Client: The site I'm asking about features a histidine on a helix, with the nanobody's aromatic side chains gathered around it. The target is a dinitrogenase iron-molybdenum cofactor biosynthesis domain-containing protein from Bacteroidota.

Target sequence: MKKRVAIPVTNEQLSEFFGECNHYEIFGIDGKIVDRERMSLPAGTTTSELPGWLEEMGITDVITFRVNPKIIHLFASKKVNLFVGVPVNSPEVLIEEYLQGKLESDEKIIREITYSTKKIDV

Starting nanobody: DVQLVESGGGLVQPGGSLRLSCAASGDISRFLFMGWYRQAPGKQRELVATIFRIGILYYADSVKGRFTISRDNAKNTVYLQMNSLRPEDTAVYYCNAYSLIARGGRSNYWGQGTLVTVSS

Co-folded model of the target and the binder:
Amino acid sequence: MKKRVAIPVTNEQLSEFFGECNHYEIFGIDGKIVDRERMSLPAGTTTSELPGWLEEMGITDVITFRVNPKIIHLFASKKVNLFVGVPVNSPEVLIEEYLQGKLESDEKIIREITYSTKKIDV
Amino acid sequence: DVQLVESGGGLVQPGGSLRLSCAASGDISRFLFMGWYRQAPGKQRELVATIFRIGILYYADSVKGRFTISRDNAKNTVYLQMNSLRPEDTAVYYCNAYSLIARGGRSNYWGQGTLVTVSS
Repeated sequence: MKKRVAIPVTNEQLSEFFGECNHYEIFGIDGKIVDRERMSLPAGTTTSELPGWLEEMGITDVITFRVNPKIIHLFASKKVNLFVGVPVNSPEVLIEEYLQGKLESDEKIIREITYSTKKIDV
Repeated sequence: DVQLVESGGGLVQPGGSLRLSCAASGDISRFLFMGWYRQAPGKQRELVATIFRIGILYYADSVKGRFTISRDNAKNTVYLQMNSLRPEDTAVYYCNAYSLIARGGRSNYWGQGTLVTVSS
């Protein structure tokens, strides 16, 4: 089963906010890591356009910490697997947890994301 | 793993109503949210409505005031009540469920879709 996993990175760690990263680390997965590449964000692209762009680049999975629910819904429309609320760590640690099926969401962050959507809509 | 089965689609005249159902094969309280997306011919799939685990609702601007999402946890079912239907609501409607912990390497689950046609 082939996967291309994107991790938004800032200062060698998972970016705290999805749309605010220096670059993406892309891991090619075929049972194990078979490729690793760095991908720059497209110039002039809004955060709302990123899910479509990542899909066009063949990304199958994205690992995130904080991400706006509207962006979560956009990823769903693109059929990209999105991990939300994953605690900040290095790409190396995160991709290993991904391979072992041990990625976990921080429940406090999930609640924050959910309630901030309601707060914003007021 | 989890299967989603939509029902309730069909042909209806403008101004009419339909109620879509999405029955899940497992406990829906485990999903962060469930909801409905739609895809019209030649268009991208778009969000219609979602209901979060904690009961917060989200609607696309194009359906606010006309559509209502709800759920019945005992029946593991999510509903979309569609009122005041317009020709532009014509689409295949897909049930979606989003899991925080991906089983088998995926966080999204999709139904097969149910066709809604609004026309004279």

Consultant: That is the target's His73, numbering sequentially along each chain rather than by an antibody scheme. None of these binders has been made or assayed, so every structure and binding effect is a prediction. The starting nanobody is our baseline.

Client: The first candidate carries F33Y, F52G, Y58F and S107T. Phe33, Phe52 and Tyr58 all touch the target's His73, while Ser107 hydrogen-bonds to its Asn81 and Leu82.

Consultant: It is predicted to destabilize the complex greatly, and no reliable binding arrangement emerges. Removing the ring at 52 may contribute, but the mutations can't be judged separately.

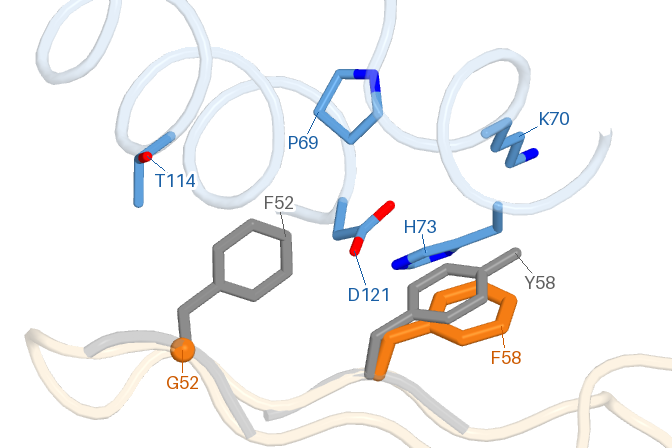
Y58F and F52G overlaid on the baseline pose near target Pro69, Lys70 and His73, with old side chains gray, new ones orange and target residues blue. The close-ups each come from a single predicted structure, whose polar contacts are dashed; the text goes by what most predictions agree on, which may be fewer bonds.

Client: What about F52L with I56V? In CDR2, Phe52 rests on the target's His73 and Ile56 on its Lys118.

Consultant: Strong destabilization is predicted, again without a trustworthy pose. Both replacements stay hydrophobic, so size or shape may matter here.

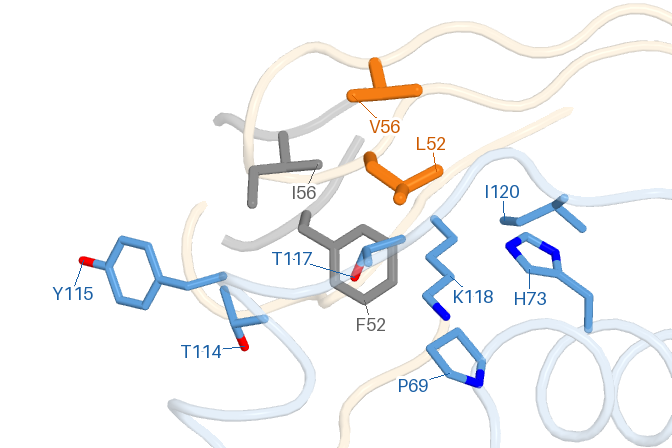
F52L and I56V near target His73, Thr117 and Lys118.

Client: And L32Q, F52S, I56Y and R106D? Besides those same CDR2 contacts, Leu32 grazes the target's Ile110 and Thr114, and Arg106 its Asn81.

Consultant: This too is predicted to destabilize the complex severely, leaving its geometry uncertain. Every candidate so far loses the aromatic ring at 52, a plausible common cause.

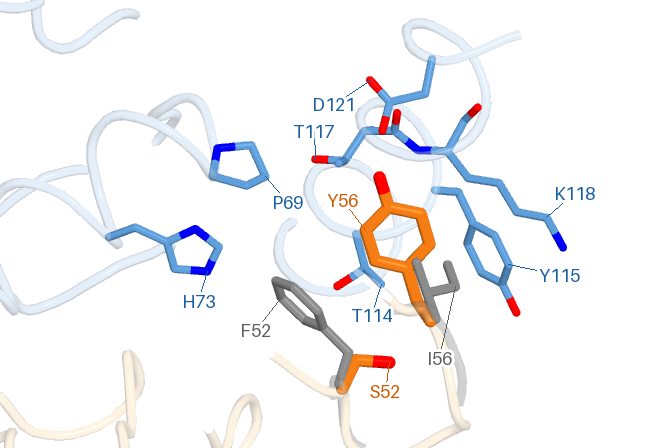
I56Y and F52S overlaid on the baseline pose near target His73 and Lys118.

Client: Take F52Y, R53V, I54S and I56V. Phe52 and Ile56 sit as before, Arg53 brushes the target's Ile110, and Ile54 lies against its Thr114 and Tyr115.

Consultant: The set is predicted to stabilize the complex and becomes the baseline. The nanobody shifts: Tyr52 hydrogen-bonds to the target's His73 and meets its Thr117 and Ile120, while Ser54 hydrogen-bonds to Thr117's side chain and backbone. Both valines make only light contact. The new hydroxyls probably suit this partly polar surface, though neither is tried alone.

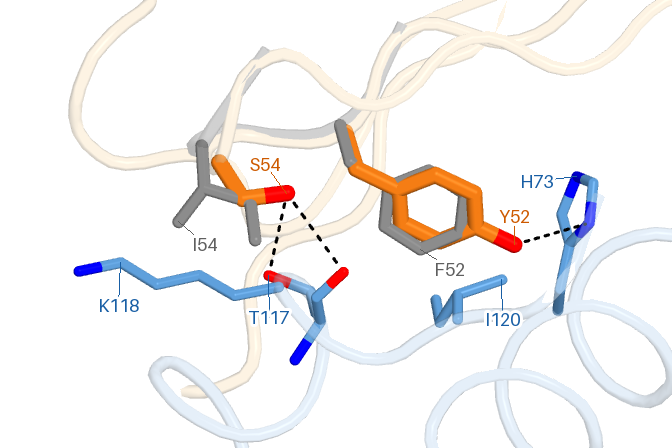
F52Y and I54S with target His73, Thr117, Lys118 and Ile120, the old binder overlaid on the new pose.

Client: Next, Y58D, Y98W and I101R. Tyr58 now skims the target's Val122, and Ile101 its Ile110. Tyr98, in CDR3, touches target Ile72 and hydrogen-bonds to Leu82's backbone.

Consultant: Together they are predicted to stabilize the complex greatly, so all are carried forward. Trp98 spreads over the target's Ile72, Ala76, Leu82 and Val84, Arg101 forms a salt bridge with its Glu107, and Asp58 contacts its Val122. Tyr52's bond to His73 disappears. Fuller hydrophobic coverage and charge pairing could both contribute.

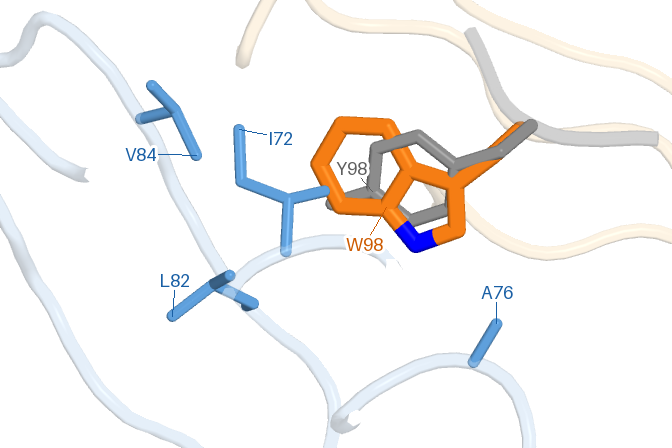
Y98W with target Ile72, Ala76, Leu82 and Val84.

Client: How do A102R and G104S fare? Ala102 touches the target's Phe83, Leu103 and Glu104 and bonds through its backbone to target Ser105. The binder's Gly104 has no lasting contact.

Consultant: They are predicted to stabilize the complex and join the baseline. Arg102 keeps a backbone bond to the target's Ser105 and lies along its Glu107 and Ile110. Ser104 hydrogen-bonds to the backbone of target Gly101. Arginine's long chain and positive tip may suit that hydrophobic and acidic patch, while serine may steady the loop.

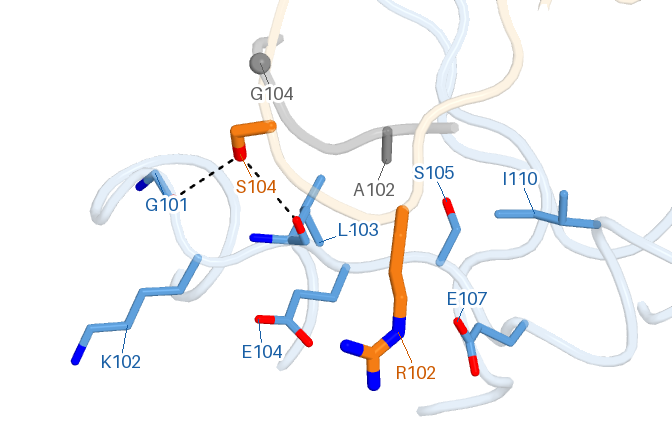
A102R and G104S with target Gly101, Ser105, Glu107 and Ile110, the old binder overlaid on the new pose.

Client: Consider F33W, L100I and S104N. Phe33 covers the target's Ile72, His73 and Ala76, Leu100 its Val84, Ile110 and Ile113, and Ser104 has that bond to Gly101.

Consultant: A large destabilization of the complex is predicted. The pose moves, and although Trp33 keeps the same partners, Ile100 retains only target Ile110. Asn104 bonds to the backbone of the target's Tyr98 instead. Isoleucine branches nearer its backbone than leucine, which may spoil the fit.

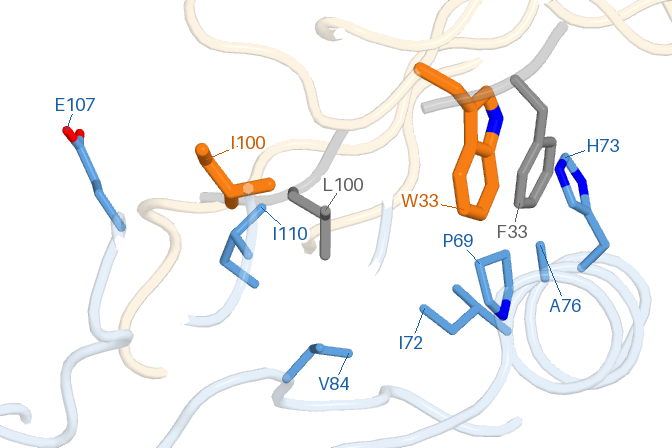
L100I and F33W near target Ile72, His73, Val84 and Ile110.

Client: What of D58G, L100V, R103P and S107N? Asp58 touches the target's Val122 and Leu100 fills that hydrophobic patch. Arg103 grazes target Leu103 and Glu104, and Ser107 target Leu82.

Consultant: These are predicted to destabilize the complex heavily. Asn107 gains a bond to the target's Leu82 backbone, but Gly58 loses contact, Val100 misses target Ile113, and Arg102's bond to target Ser105 goes. Valine may be too short, and proline may distort the neighboring backbone.

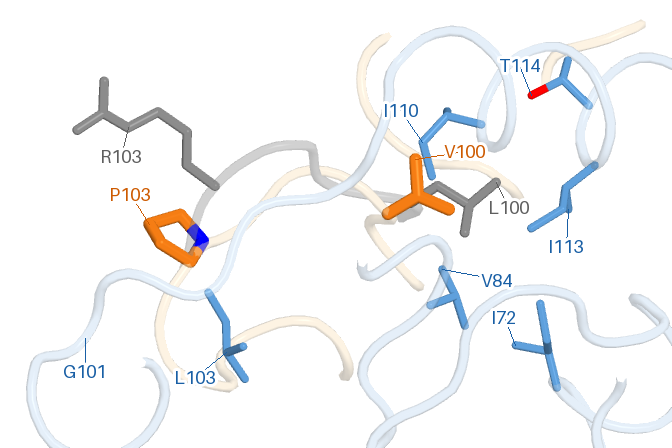
L100V and R103P near target Val84, Leu103, Ile110 and Ile113.

Client: Suppose F33S and S104Q, replacing the ring over the target's Ile72, His73 and Ala76 and the serine bonded to its Gly101.

Consultant: The pair is predicted to destabilize the complex sharply. Ser33 hydrogen-bonds to target His73, but the nanobody shifts, Gln104 loses the Gly101 bond, and Leu32 leaves the target's Ile72, Ile113 and Thr117. A new hydrogen bond apparently can't repay those losses.

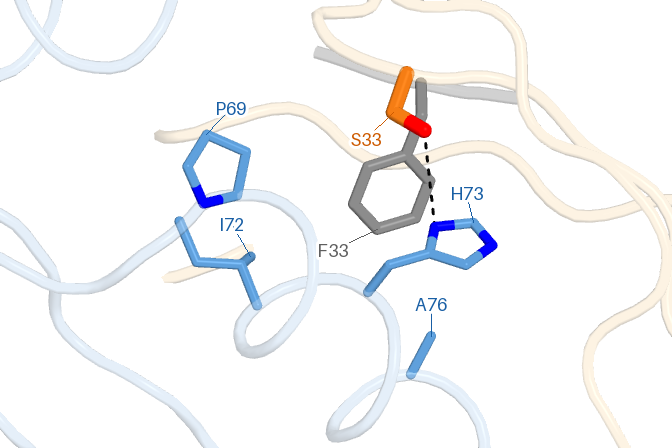
F33S near target Ile72, His73 and Ala76.

Client: Then L32Y, L57I and D58V? Leu32, in CDR1, nestles against the target's Ile72, Ile113 and Thr117. Asp58 contacts its Val122, which Leu57 only brushes.

Consultant: The prediction is a major destabilization, which the contacts don't readily explain. Tyr32 keeps its partners and adds a hydrogen bond to target Thr117, and Val58 still meets Val122. Elsewhere some bonds form, while Thr50's bond to target His73 and Phe33's contact with target Ala76 vanish.

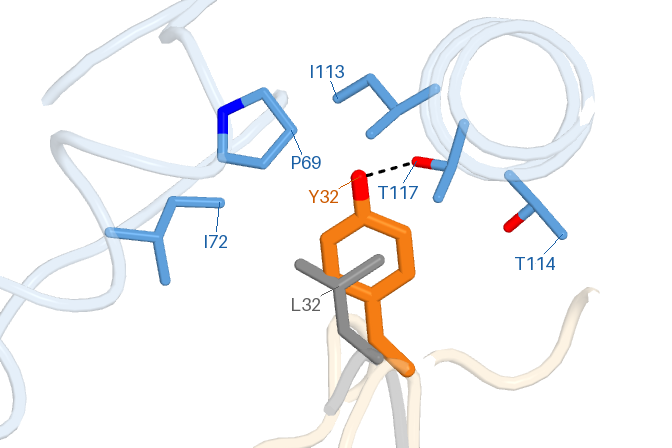
L32Y with target Ile72, Ile113 and Thr117.

Client: How about T50R, Y52S, S54T and S107G? Thr50 hydrogen-bonds to the target's His73, Tyr52 leans on its Thr117 and Ile120, Ser54 bonds to Thr117, and Ser107 skims its Leu82.

Consultant: This is predicted to destabilize the complex drastically, with no dependable pose. Arginine may crowd the histidine, and the ring at 52 is gone again, but neither effect is isolated.

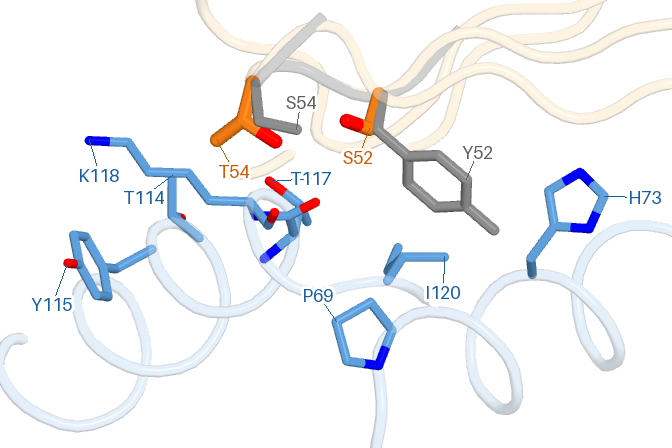
Y52S and S54T overlaid on the baseline pose near target His73, Thr117 and Ile120.

Client: And Y52M with V56D? Tyr52 spans the target's Thr117 and Ile120, and Val56 its Lys118 and Ile120.

Consultant: They are predicted to destabilize the complex substantially. Met52 holds target Thr117 and Asp56 forms a salt bridge with target Lys119, but both leave Ile120, and Thr50's bond to His73 is lost. An exposed charge pair is probably a poor trade for hydrophobic packing.

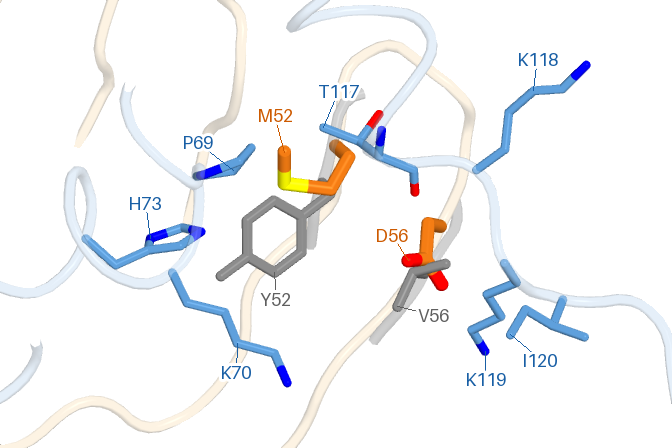
Y52M and V56D near target Thr117, Lys118, Lys119 and Ile120.

Client: What happens with F33Y, D58Y and R102Y? Phe33 sits on the His73 helix and Asp58 on target Val122. Arg102 bonds to the target's Ser105 and touches its Glu107 and Ile110.

Consultant: Here the complex is predicted to be strongly destabilized. The pose shifts, Tyr33 keeps only target His73, and Tyr58 hardly reaches Val122. Tyr102 turns to the target's Phe83 and Glu104, hydrogen-bonding to its Val84 and Ser105. Those additions may not offset the packing lost at Ile72, Ala76 and Ile110.

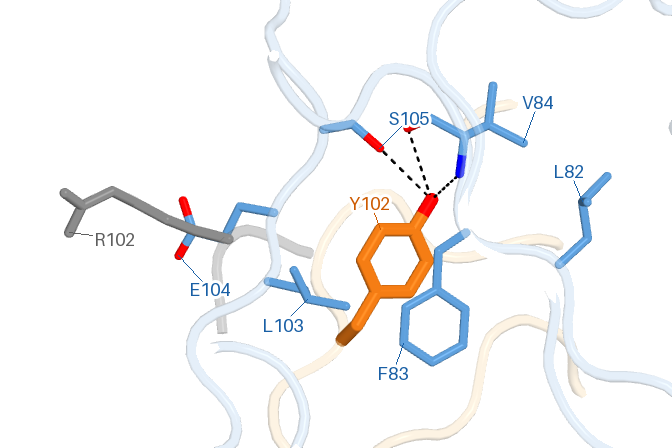
R102Y with target Phe83, Val84, Glu104 and Ser105, the old binder overlaid on the new pose.

Client: Take F33L and S54T. Phe33 covers the target's Ile72, His73 and Ala76, and Ser54 hydrogen-bonds to its Thr117 and touches its Lys118.

Consultant: Although conservative, they are predicted to destabilize the complex greatly. In a shifted pose, Leu33 touches only target His73, and Thr54 moves to the target's Arg111, Thr114 and Tyr115. Leucine may cover too little, or threonine's extra methyl may not fit beside Thr117.

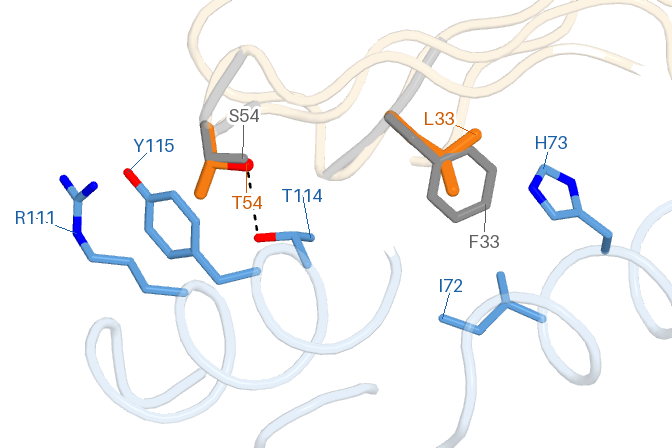
S54T and F33L near target His73, Arg111, Thr114 and Tyr115, the old binder overlaid on the new pose.

Client: And F33Y, S54A and V56L? Phe33 and Ser54 start from those same contacts, with Val56 on the target's Lys118 and Ile120.

Consultant: Severe destabilization is predicted. The nanobody slides, Tyr33 loses target Ala76, and Ala54 and Leu56 settle on target Thr114. Position 54 leaves Thr117 with alanine as with threonine, suggesting that serine's hydroxyl and small size both matter, though Phe33 changes in both candidates too.

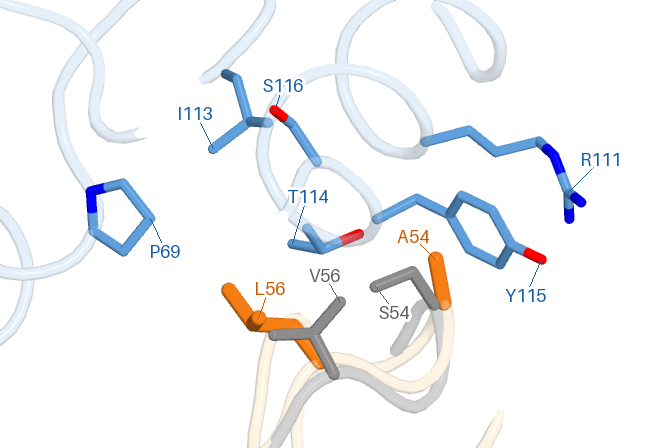
V56L and S54A near target Thr114 and Tyr115, the old binder overlaid on the new pose.

Client: Which design comes out best overall?

Consultant: The one combining F52Y, R53V, I54S, I56V, Y58D, Y98W, I101R, A102R and G104S. It is predicted to form a far more stable complex than the start, with a confidently modelled interface.

Its sequence: DVQLVESGGGLVQPGGSLRLSCAASGDISRFLFMGWYRQAPGKQRELVATIYVSGVLDYADSVKGRFTISRDNAKNTVYLQMNSLRPEDTAVYYCNAWSLRRRSGRSNYWGQGTLVTVSS

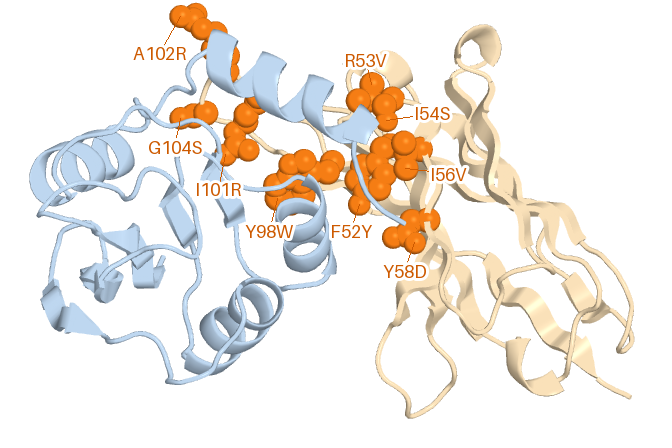
The whole final complex, with the target pale blue, the binder pale orange and side chains that differ from the start as orange spheres.

Client: So what does this target want from a binder?

Consultant: The predictions favor closely fitted hydrophobic side chains: Phe33 and Trp98 over the target's Ile72 and Ala76, with Leu32 and Leu100 flanking its Ile113. Target His73 takes packing from Phe33 and framework Leu47, plus a hydrogen bond from Thr50.

In CDR2, they favor an aromatic at 52, a small hydroxyl at 54 for the target's Thr117, and valine at 56 beside its Ile120. In CDR3, they favor arginines at 101 and 102 near target Ser105 and Glu107, although Arg101's salt bridge comes and goes, and serine at 104 for target Gly101.

They disfavor removing the ring at 52, replacing Phe33 or Ser54, putting isoleucine or valine at 100, and trading packing for an extra polar contact. Since mutations always come in groups, each single-position preference remains an inference.